# Swapping residues in a minibinder against a Prevotella DUF5675 protein

Our target was a DUF5675 domain-containing protein from Prevotella.

Target sequence: MTKIILKRIAKKKDYTIGCLYVDSNFVCNTLEDTDRGLKDTDNVLYVKAHKIFGKTAIPVGTYKIELTYSPKFKRVLPLLTNVKGFSGIRIHQGNFPTDTDGCILVGMNTFKGGVFRSEEKLNKLMELLKDKKDIEIEIK

Starting binder, 91 residues: GELDEPVEMDDSAIEDLTRSMRRNAMPESYVRFFRKNMGGVVFKNMKALARGMERVMAKYLKKVKDPEDREKMRRFLEKNPAMAPLLKYLR

Computed backbone of the complex, before any changes:
Amino acid sequence: MTKIILKRIAKKKDYTIGCLYVDSNFVCNTLEDTDRGLKDTDNVLYVKAHKIFGKTAIPVGTYKIELTYSPKFKRVLPLLTNVKGFSGIRIHQGNFPTDTDGCILVGMNTFKGGVFRSEEKLNKLMELLKDKKDIEIEIK
Amino acid sequence: GELDEPVEMDDSAIEDLTRSMRRNAMPESYVRFFRKNMGGVVFKNMKALARGMERVMAKYLKKVKDPEDREKMRRFLEKNPAMAPLLKYLR
């Protein structure tokens, strides 16, 4: 079991900053949309009623990750499975919250509402995950 | 740590950011302006880089005349409230 921890450390009005760890080792920061207090134990209809499309971070909780090819990004990326009220949630490259509709961006949190060197940090993360068959992410 | 060290806006960083700018429908005139003004610049630390990026965007917004380019930037800034104060340059 490979364990990813995403610890949300700054919850701003329009974005959320986190720290990403793989097996307890810090890898990078994250950038997500607004954390609206959603949990994976919430009813799916509640999640859908309280999210704002393209502007809502996924519920806190634990998700299985599959490494699957993304036609949009033309590469294999982590895909979070069974995310209530969301579809197609990946960890991927991007520098602004508008680069994702609820996905998790990786990089260095250096400026307001964004991350730097996103592709570099994604490549580092993928090197840590590429040969793992059982990957889980806990968001908290 | 990494936040306190000098940082270069090298080719890979420029390509990473400009790809994201295009994905967000920012105009090519901004992408070219950004590359011209930020490419190869070494900043004292990450805070200085962040301030530099804001200054370059503000400079572009003050100069851009093409209505389509102005509208593309307006739409981006409206969707990204952390940068929304820059809307004042587009009126």

Every structure and effect described here came from comparing computed models, and none was measured.

## p.Leu3Val

We began with the binder's loop residue Leu3, whose contacts were unknown because the starting binder had no reliable placement on the target. With p.Leu3Val, predicted affinity roughly matched that of the parent, our best design so far. The placement remained uncertain, and we kept leucine.

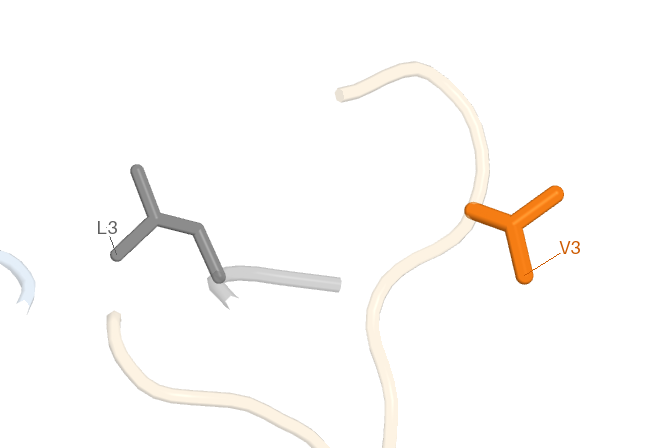
The p.Leu3Val site, with no target residue nearby; close-ups show old side chains in gray, new ones in orange and target residues in blue. Each close-up shows one of several predicted models, with close polar atoms joined by dashes; a bond that most other predictions lack is treated as absent in the text.

## p.Asp16Ser, p.Leu17Lys, p.Ser20Phe and p.Met53Thr

Three of these swaps sat in helix 1 and the fourth in helix 3, all at positions without known partners. Recognition of the target was predicted to deteriorate. With neither model convincingly docked, contacts could not tell us why, and the parent stayed.

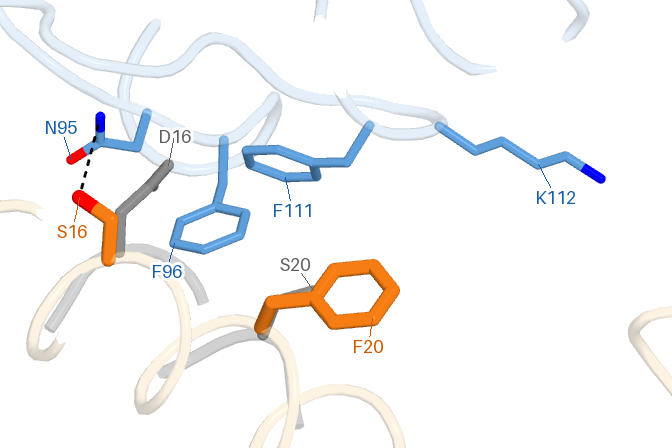
The swaps p.Asp16Ser and p.Ser20Phe, with the parent overlaid on the variant's pose, beside target Asn95, Phe96, Phe111 and Lys112.

## p.Leu3Phe, p.Arg19Gln, p.Phe76Leu and p.Ala82Lys

This design altered the opening loop and helices 1, 4 and 5, again with no established contacts to go on. The modelled complex came out less stable. It also lacked a dependable pose, so we could blame no particular swap and dropped all four.

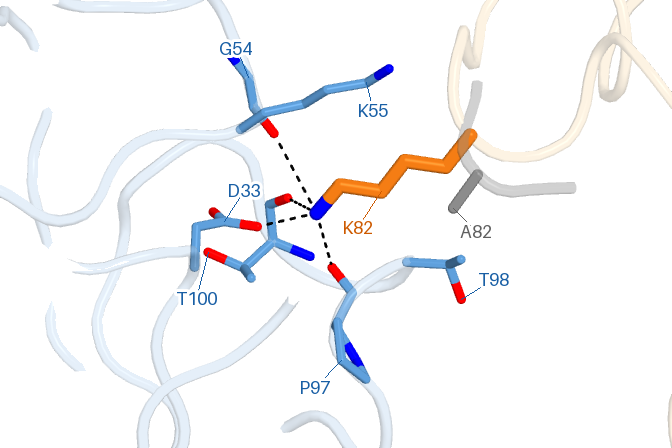
The swap p.Ala82Lys, with the parent overlaid on the variant's pose, near target Asp33, Lys55, Pro97 and Thr98.

## p.Lys79Tyr

Next, the binder's Lys79 in helix 4, with no known partner, traded its charge for an aromatic ring. This binder was expected to bind about as tightly as the parent. Its position on the target was still unresolved, and lysine stayed.

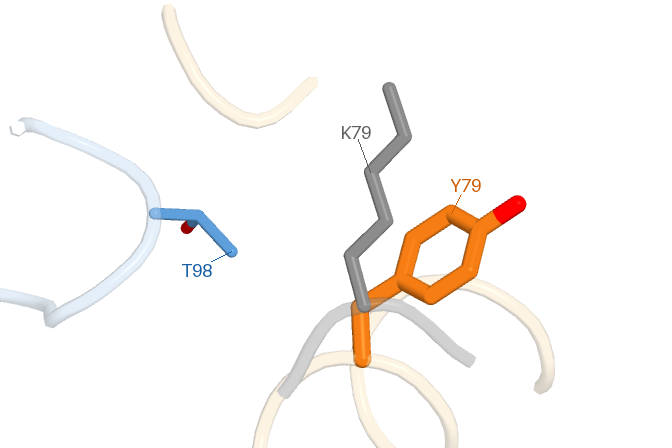
The swap p.Lys79Tyr beside target Thr98.

## p.Ile14Ala

Here the binder's Ile14 in helix 1, likewise without established contacts, was cut back to a methyl group. The bottom line was improved predicted binding, and this design became the parent.

We now had a credible pose, although Ala14 itself made no consistent contact with the target. Alanine favors helices, and its small size may have let this helix settle differently, but the contacts alone did not explain the gain.

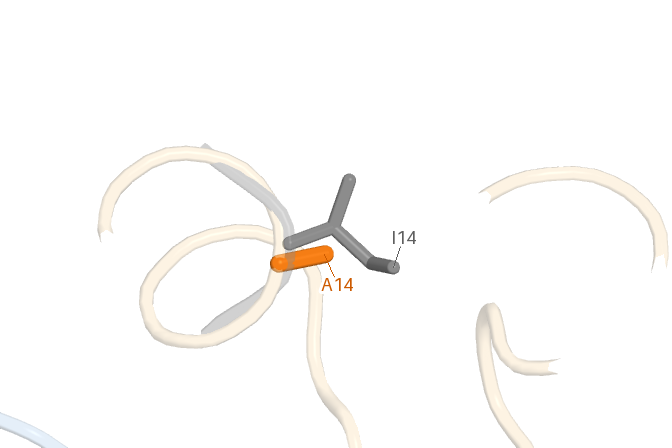
The p.Ile14Ala site, with no target residue close enough to draw.

## p.Val7Glu, p.Phe76Lys and p.Asn80Tyr

The binder's Val7, in strand 1, rested on target Phe116, and its Phe76, in helix 4, on target Phe96. Its loop residue Asn80 grazed target Phe96, Pro97 and Thr98. For this variant, computed affinity fell sharply relative to the parent.

The pose became unreliable, and we discarded the design. Charged groups are costly to bury against aromatic rings, so the first two swaps were plausible culprits, though neither was tested alone.

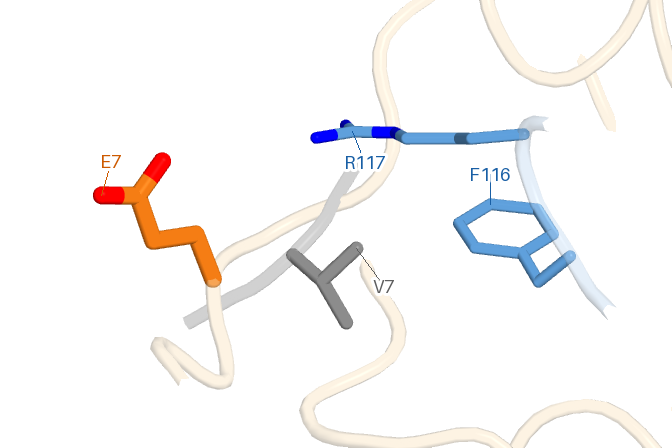
The swap p.Val7Glu, overlaid on the parent's pose, near target Phe116 and Arg117.

## p.Leu3Gln, p.Met21Phe, p.Gly39Ser and p.Glu54Met

Of these binder residues, only Met21 in helix 1 reached the target, brushing its Phe96. Leu3 and Gly39 lay in loops, and Glu54 in helix 3. With the four swaps made, recognition was predicted to improve, and we carried them forward.

The new Phe21 packed against target Phe96, while the binder's Met26 lost its contact with that ring. The other three new residues had no stable partners. Aromatic packing was an attractive explanation, but the swaps had to share the credit.

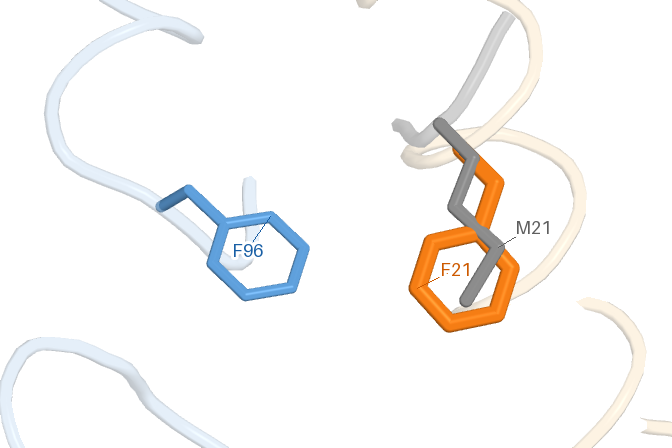
The swap p.Met21Phe beside target Phe96.

## p.Arg91Gln

The binder's C-terminal Arg91 had no lasting contact with the target. Following p.Arg91Gln, the modelled complex was about equally stable. Glutamine found no partner either, suggesting that this charge mattered little, and we kept the parent.

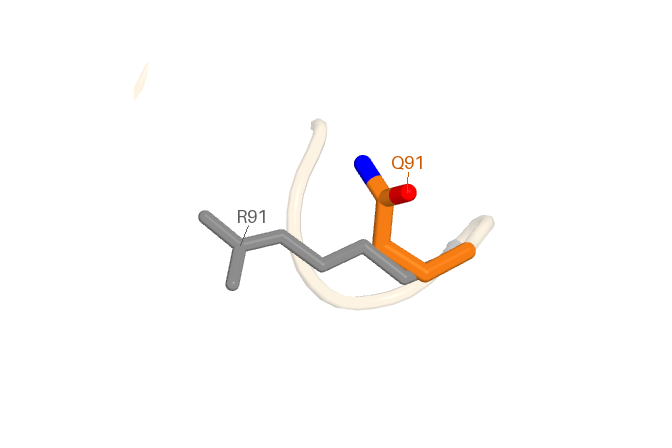
The p.Arg91Gln site, with no target residue within drawing range.

## p.Ala50Gly

In helix 3, the binder's Ala50 lay against target Phe111, and this swap removed its methyl group. The resulting binder was predicted to bind more tightly, so it became the parent.

Gly50 only skimmed target Thr110 and Phe111, but its surroundings rearranged. The binder's Met54 now packed on Phe111, while its Met83 lost that contact. Its Ser20 gained hydrogen bonds to target Asn95, including the backbone, as its Asp16 stopped bonding to that residue. Glycine usually weakens a helix, yet here the extra room may have let the binder seat better.

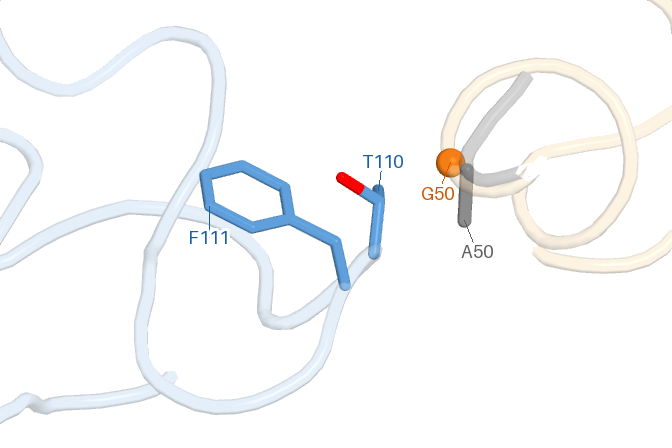
The swap p.Ala50Gly beside target Thr110 and Phe111.

## p.Leu17Ser

The binder's Leu17, in helix 1, nestled against target Asn95 and Phe116. The verdict on p.Leu17Ser was much poorer predicted binding, and leucine stayed.

The variant could no longer be placed with confidence. Because this swap came alone, we could tie the loss to position 17. Serine was probably too short and polar to fill the space that leucine had occupied.

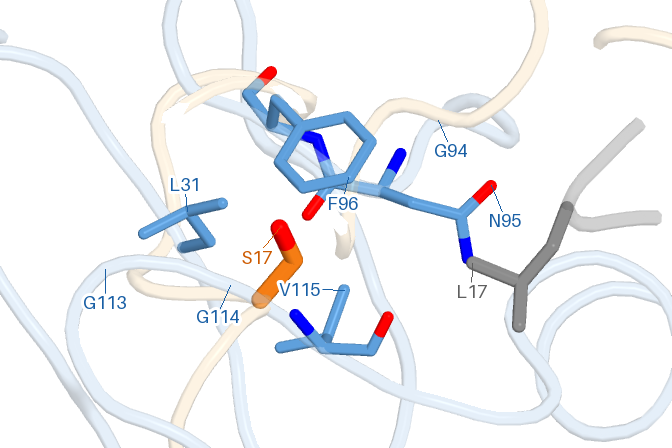
The swap p.Leu17Ser, overlaid on the parent's pose, among target residues including Gly94, Asn95, Phe96 and Val115.

## p.Ala13Met, p.Leu49Lys and p.Met54Trp

The binder's Ala13 in helix 1 and Leu49 in helix 3 both leaned on target Phe116, while Met54 leaned on target Phe111. This variant's predicted affinity dropped far below the parent's.

No trustworthy pose remained, and we set it aside. Methionine and tryptophan may have crowded their sites, and lysine brought charge to a nonpolar contact. We could not separate these possibilities.

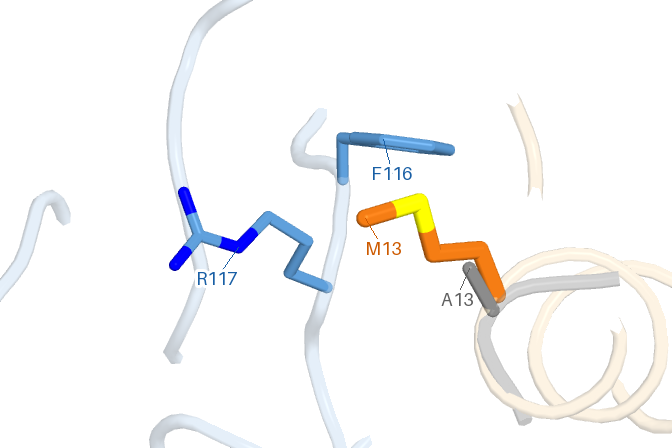
The swap p.Ala13Met near target Phe116 and Arg117.

## p.Ser20Lys, p.Arg23Lys, p.Gly50Ala and p.Ala82Val

In helix 1, the binder's Ser20 hydrogen-bonded to target Asn95 and Asp99 and sat against Asn95 and Phe96, while its Arg23 formed a salt bridge with Asp99. Its Gly50 lightly touched target Thr110 and Phe111, and its Ala82, in helix 5, met target Tyr15 and Lys112. With these swaps, recognition was expected to deteriorate severely.

The docking became uncertain, and the parent stood. A long lysine probably could not reproduce serine's close hydrogen bonds, but the design also undid the helpful p.Ala50Gly, so the blame remained open.

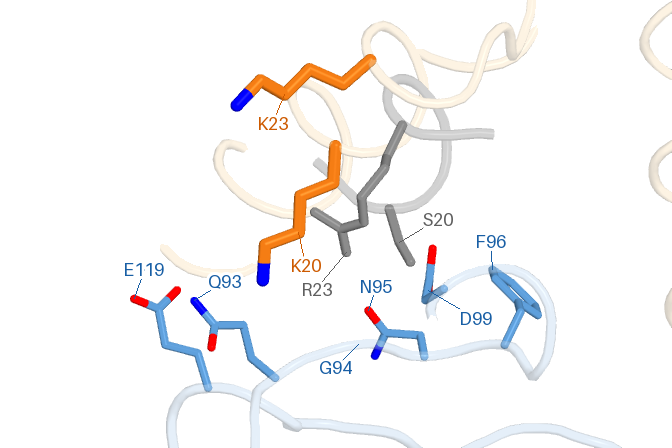
The swaps p.Ser20Lys and p.Arg23Lys, overlaid on the parent's pose, near target Asn95, Phe96, Asp99 and Glu119.

## p.Ser12Ala, p.Phe43Tyr and p.Lys47Ala

The binder's Ser12 in helix 1, Phe43 in strand 2 and Lys47 in helix 3 all lacked steady partners on the target. Following these swaps, the complex was computed to be more stable, and we adopted all three.

Among the new residues, only Ala47 reached the target, just grazing its Thr110. That hardly explained the result, though the alanines may have steadied their helices.

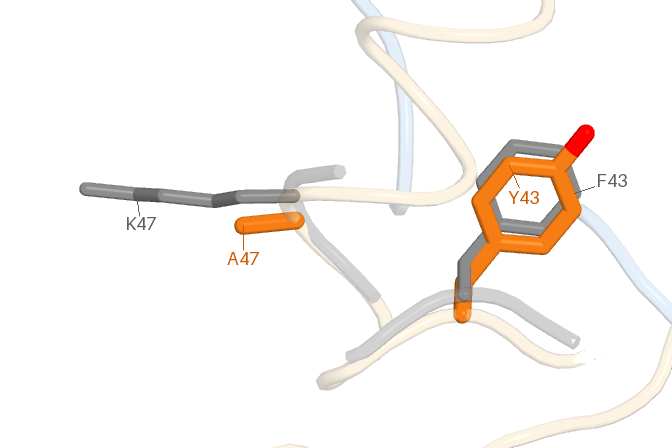
The p.Lys47Ala and p.Phe43Tyr sites, with no target residue near enough to show.

## p.Ala13Ile, p.Leu17Ala, p.Met46Trp and p.Lys79Arg

The binder's Ala13 touched target Phe116, and its Leu17 touched both Phe116 and Asn95. Its Met46, in helix 3, lay on target Met108 and Thr110, while its Lys79 brushed target Thr98. This binder was predicted to bind far less tightly.

It had no dependable pose and was dropped. Shortening Leu17 echoed the serine result, suggesting that this site needed nonpolar bulk, although crowding at positions 13 or 46 could also have contributed.

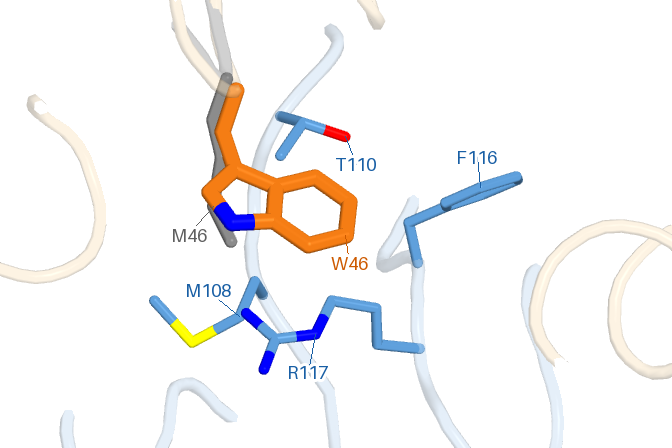
The swap p.Met46Trp near target Met108, Thr110, Phe116 and Arg117.

## p.Arg19Val, p.Ser20Asp, p.Ala47Val and p.Pro81Arg

In helix 1, the binder's Arg19 formed a salt bridge with target Glu119, and its Ser20 still bonded to target Asn95 and Asp99. Its Ala47 skimmed target Thr110, and its Pro81, in helix 5, rested on target Asp14. The bottom line was far poorer modelled binding.

Confidence in the pose vanished, so we kept the parent. Valine could not make the salt bridge, and Asp20 would have put a negative charge beside target Asp99. Both were reasonable suspects, but neither was isolated.

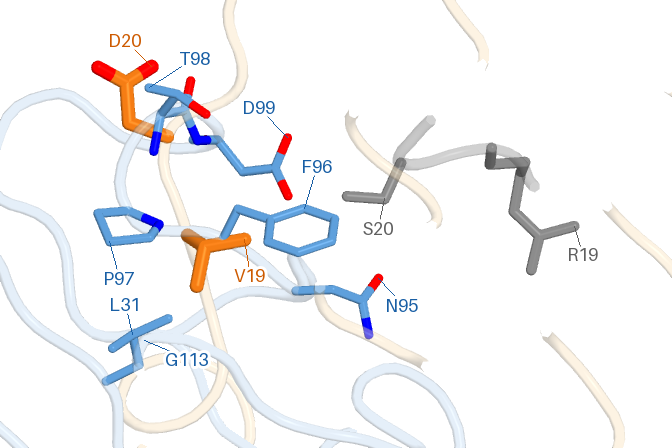
The swaps p.Ser20Asp and p.Arg19Val, overlaid on the parent's pose, near target Asn95, Phe96, Thr98 and Asp99.

## p.Asp16Ser

The binder's Asp16, in helix 1, hydrogen-bonded to the backbone of target Ser118 and Glu119 and packed against Ser118. It also lay close to the like charge of Glu119. With serine there, predicted affinity decreased steeply, and we retained aspartate.

Ser16 touched Glu119 but made neither backbone bond. A carboxylate is well suited to accepting hydrogen bonds from exposed amides at the start of a helix, and that benefit apparently outweighed the nearby repulsion.

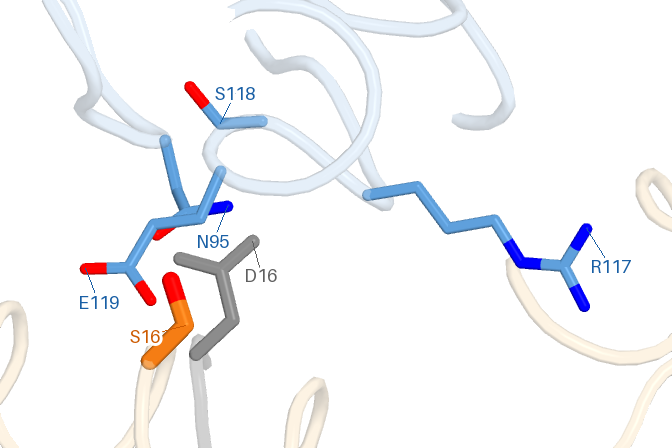
The swap p.Asp16Ser near target Asn95, Arg117, Ser118 and Glu119.

## p.Thr18Val, p.Val42Lys, p.Leu86Phe and p.Arg91Gln

These swaps fell in helix 1, strand 2, helix 5 and the binder's tail, where none of the old residues held on to the target. Recognition was predicted to improve, and we kept all four.

The new residues made no steady target contacts either, leaving the gain unexplained. Since p.Arg91Gln alone had changed little in an earlier parent, the other three were likelier contributors, perhaps through the binder's own fold.

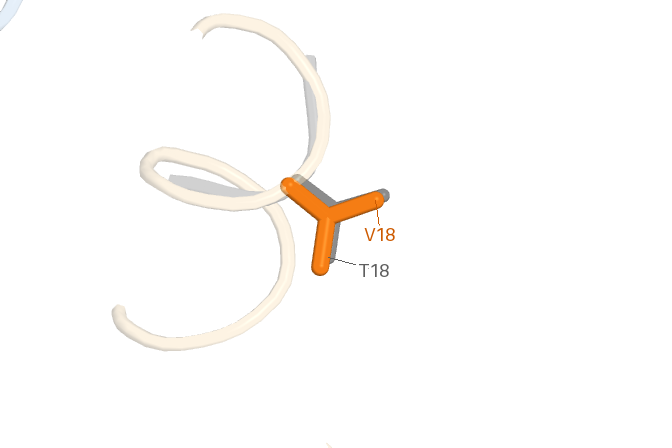
The p.Thr18Val site, with no target residue close enough to appear.

## What the predictions favor

That last design was our best overall, with a confidently modelled interface and far better predicted binding than the start.

Final binder: GEQDEPVEMDDAAAEDLVRSFRRNAMPESYVRFFRKNMSGVKYKNMAALGRGMMRVMAKYLKKVKDPEDREKMRRFLEKNPAMAPFLKYLQ

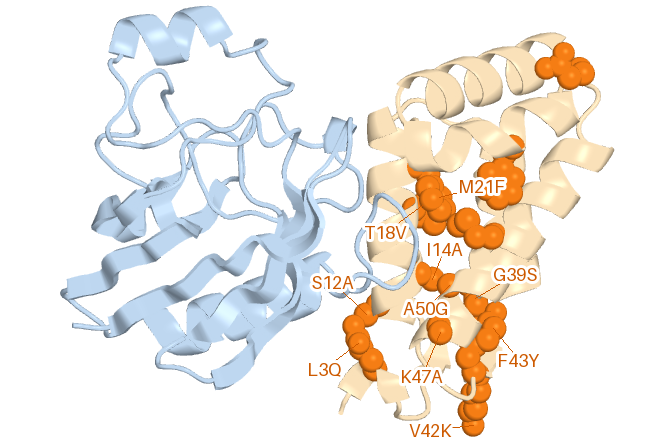
The final complex, with the target in pale blue, the binder in pale orange and side chains that differ from the start as orange spheres.

The predictions favored nonpolar cover for three target phenylalanines. Target Phe116 was met by the binder's Val7, Met9, Ala13, Leu17 and Leu49, target Phe96 by Phe21 and Phe76, and target Phe111 by Met53 and Met54. Around them, the binder's Met46 rested on target Met108 and Thr110, and its Pro81 and Ala82 on target Asp14, Tyr15 and Lys112.

Helix 1 supplied much of the polar recognition. The binder's Asp16 gripped the target backbone at Ser118 and Glu119, its small Ser20 bonded to target Asn95 and Asp99, and its Asn24 to target Thr98 and Asp99. Binder Arg19 and Arg23 paired with target Glu119 and Asp99, and binder Glu2 and Asp10 with target Lys121 and Arg117.

Single swaps gave the firmest guidance: the models preferred aspartate at binder position 16, leucine at 17, and the smaller residues alanine at 14 and glycine at 50. The combined swaps suggested, less certainly, avoiding charge against the target's aromatic rings, extra bulk at binder positions 13, 46 and 54, and large or charged replacements for Ser20.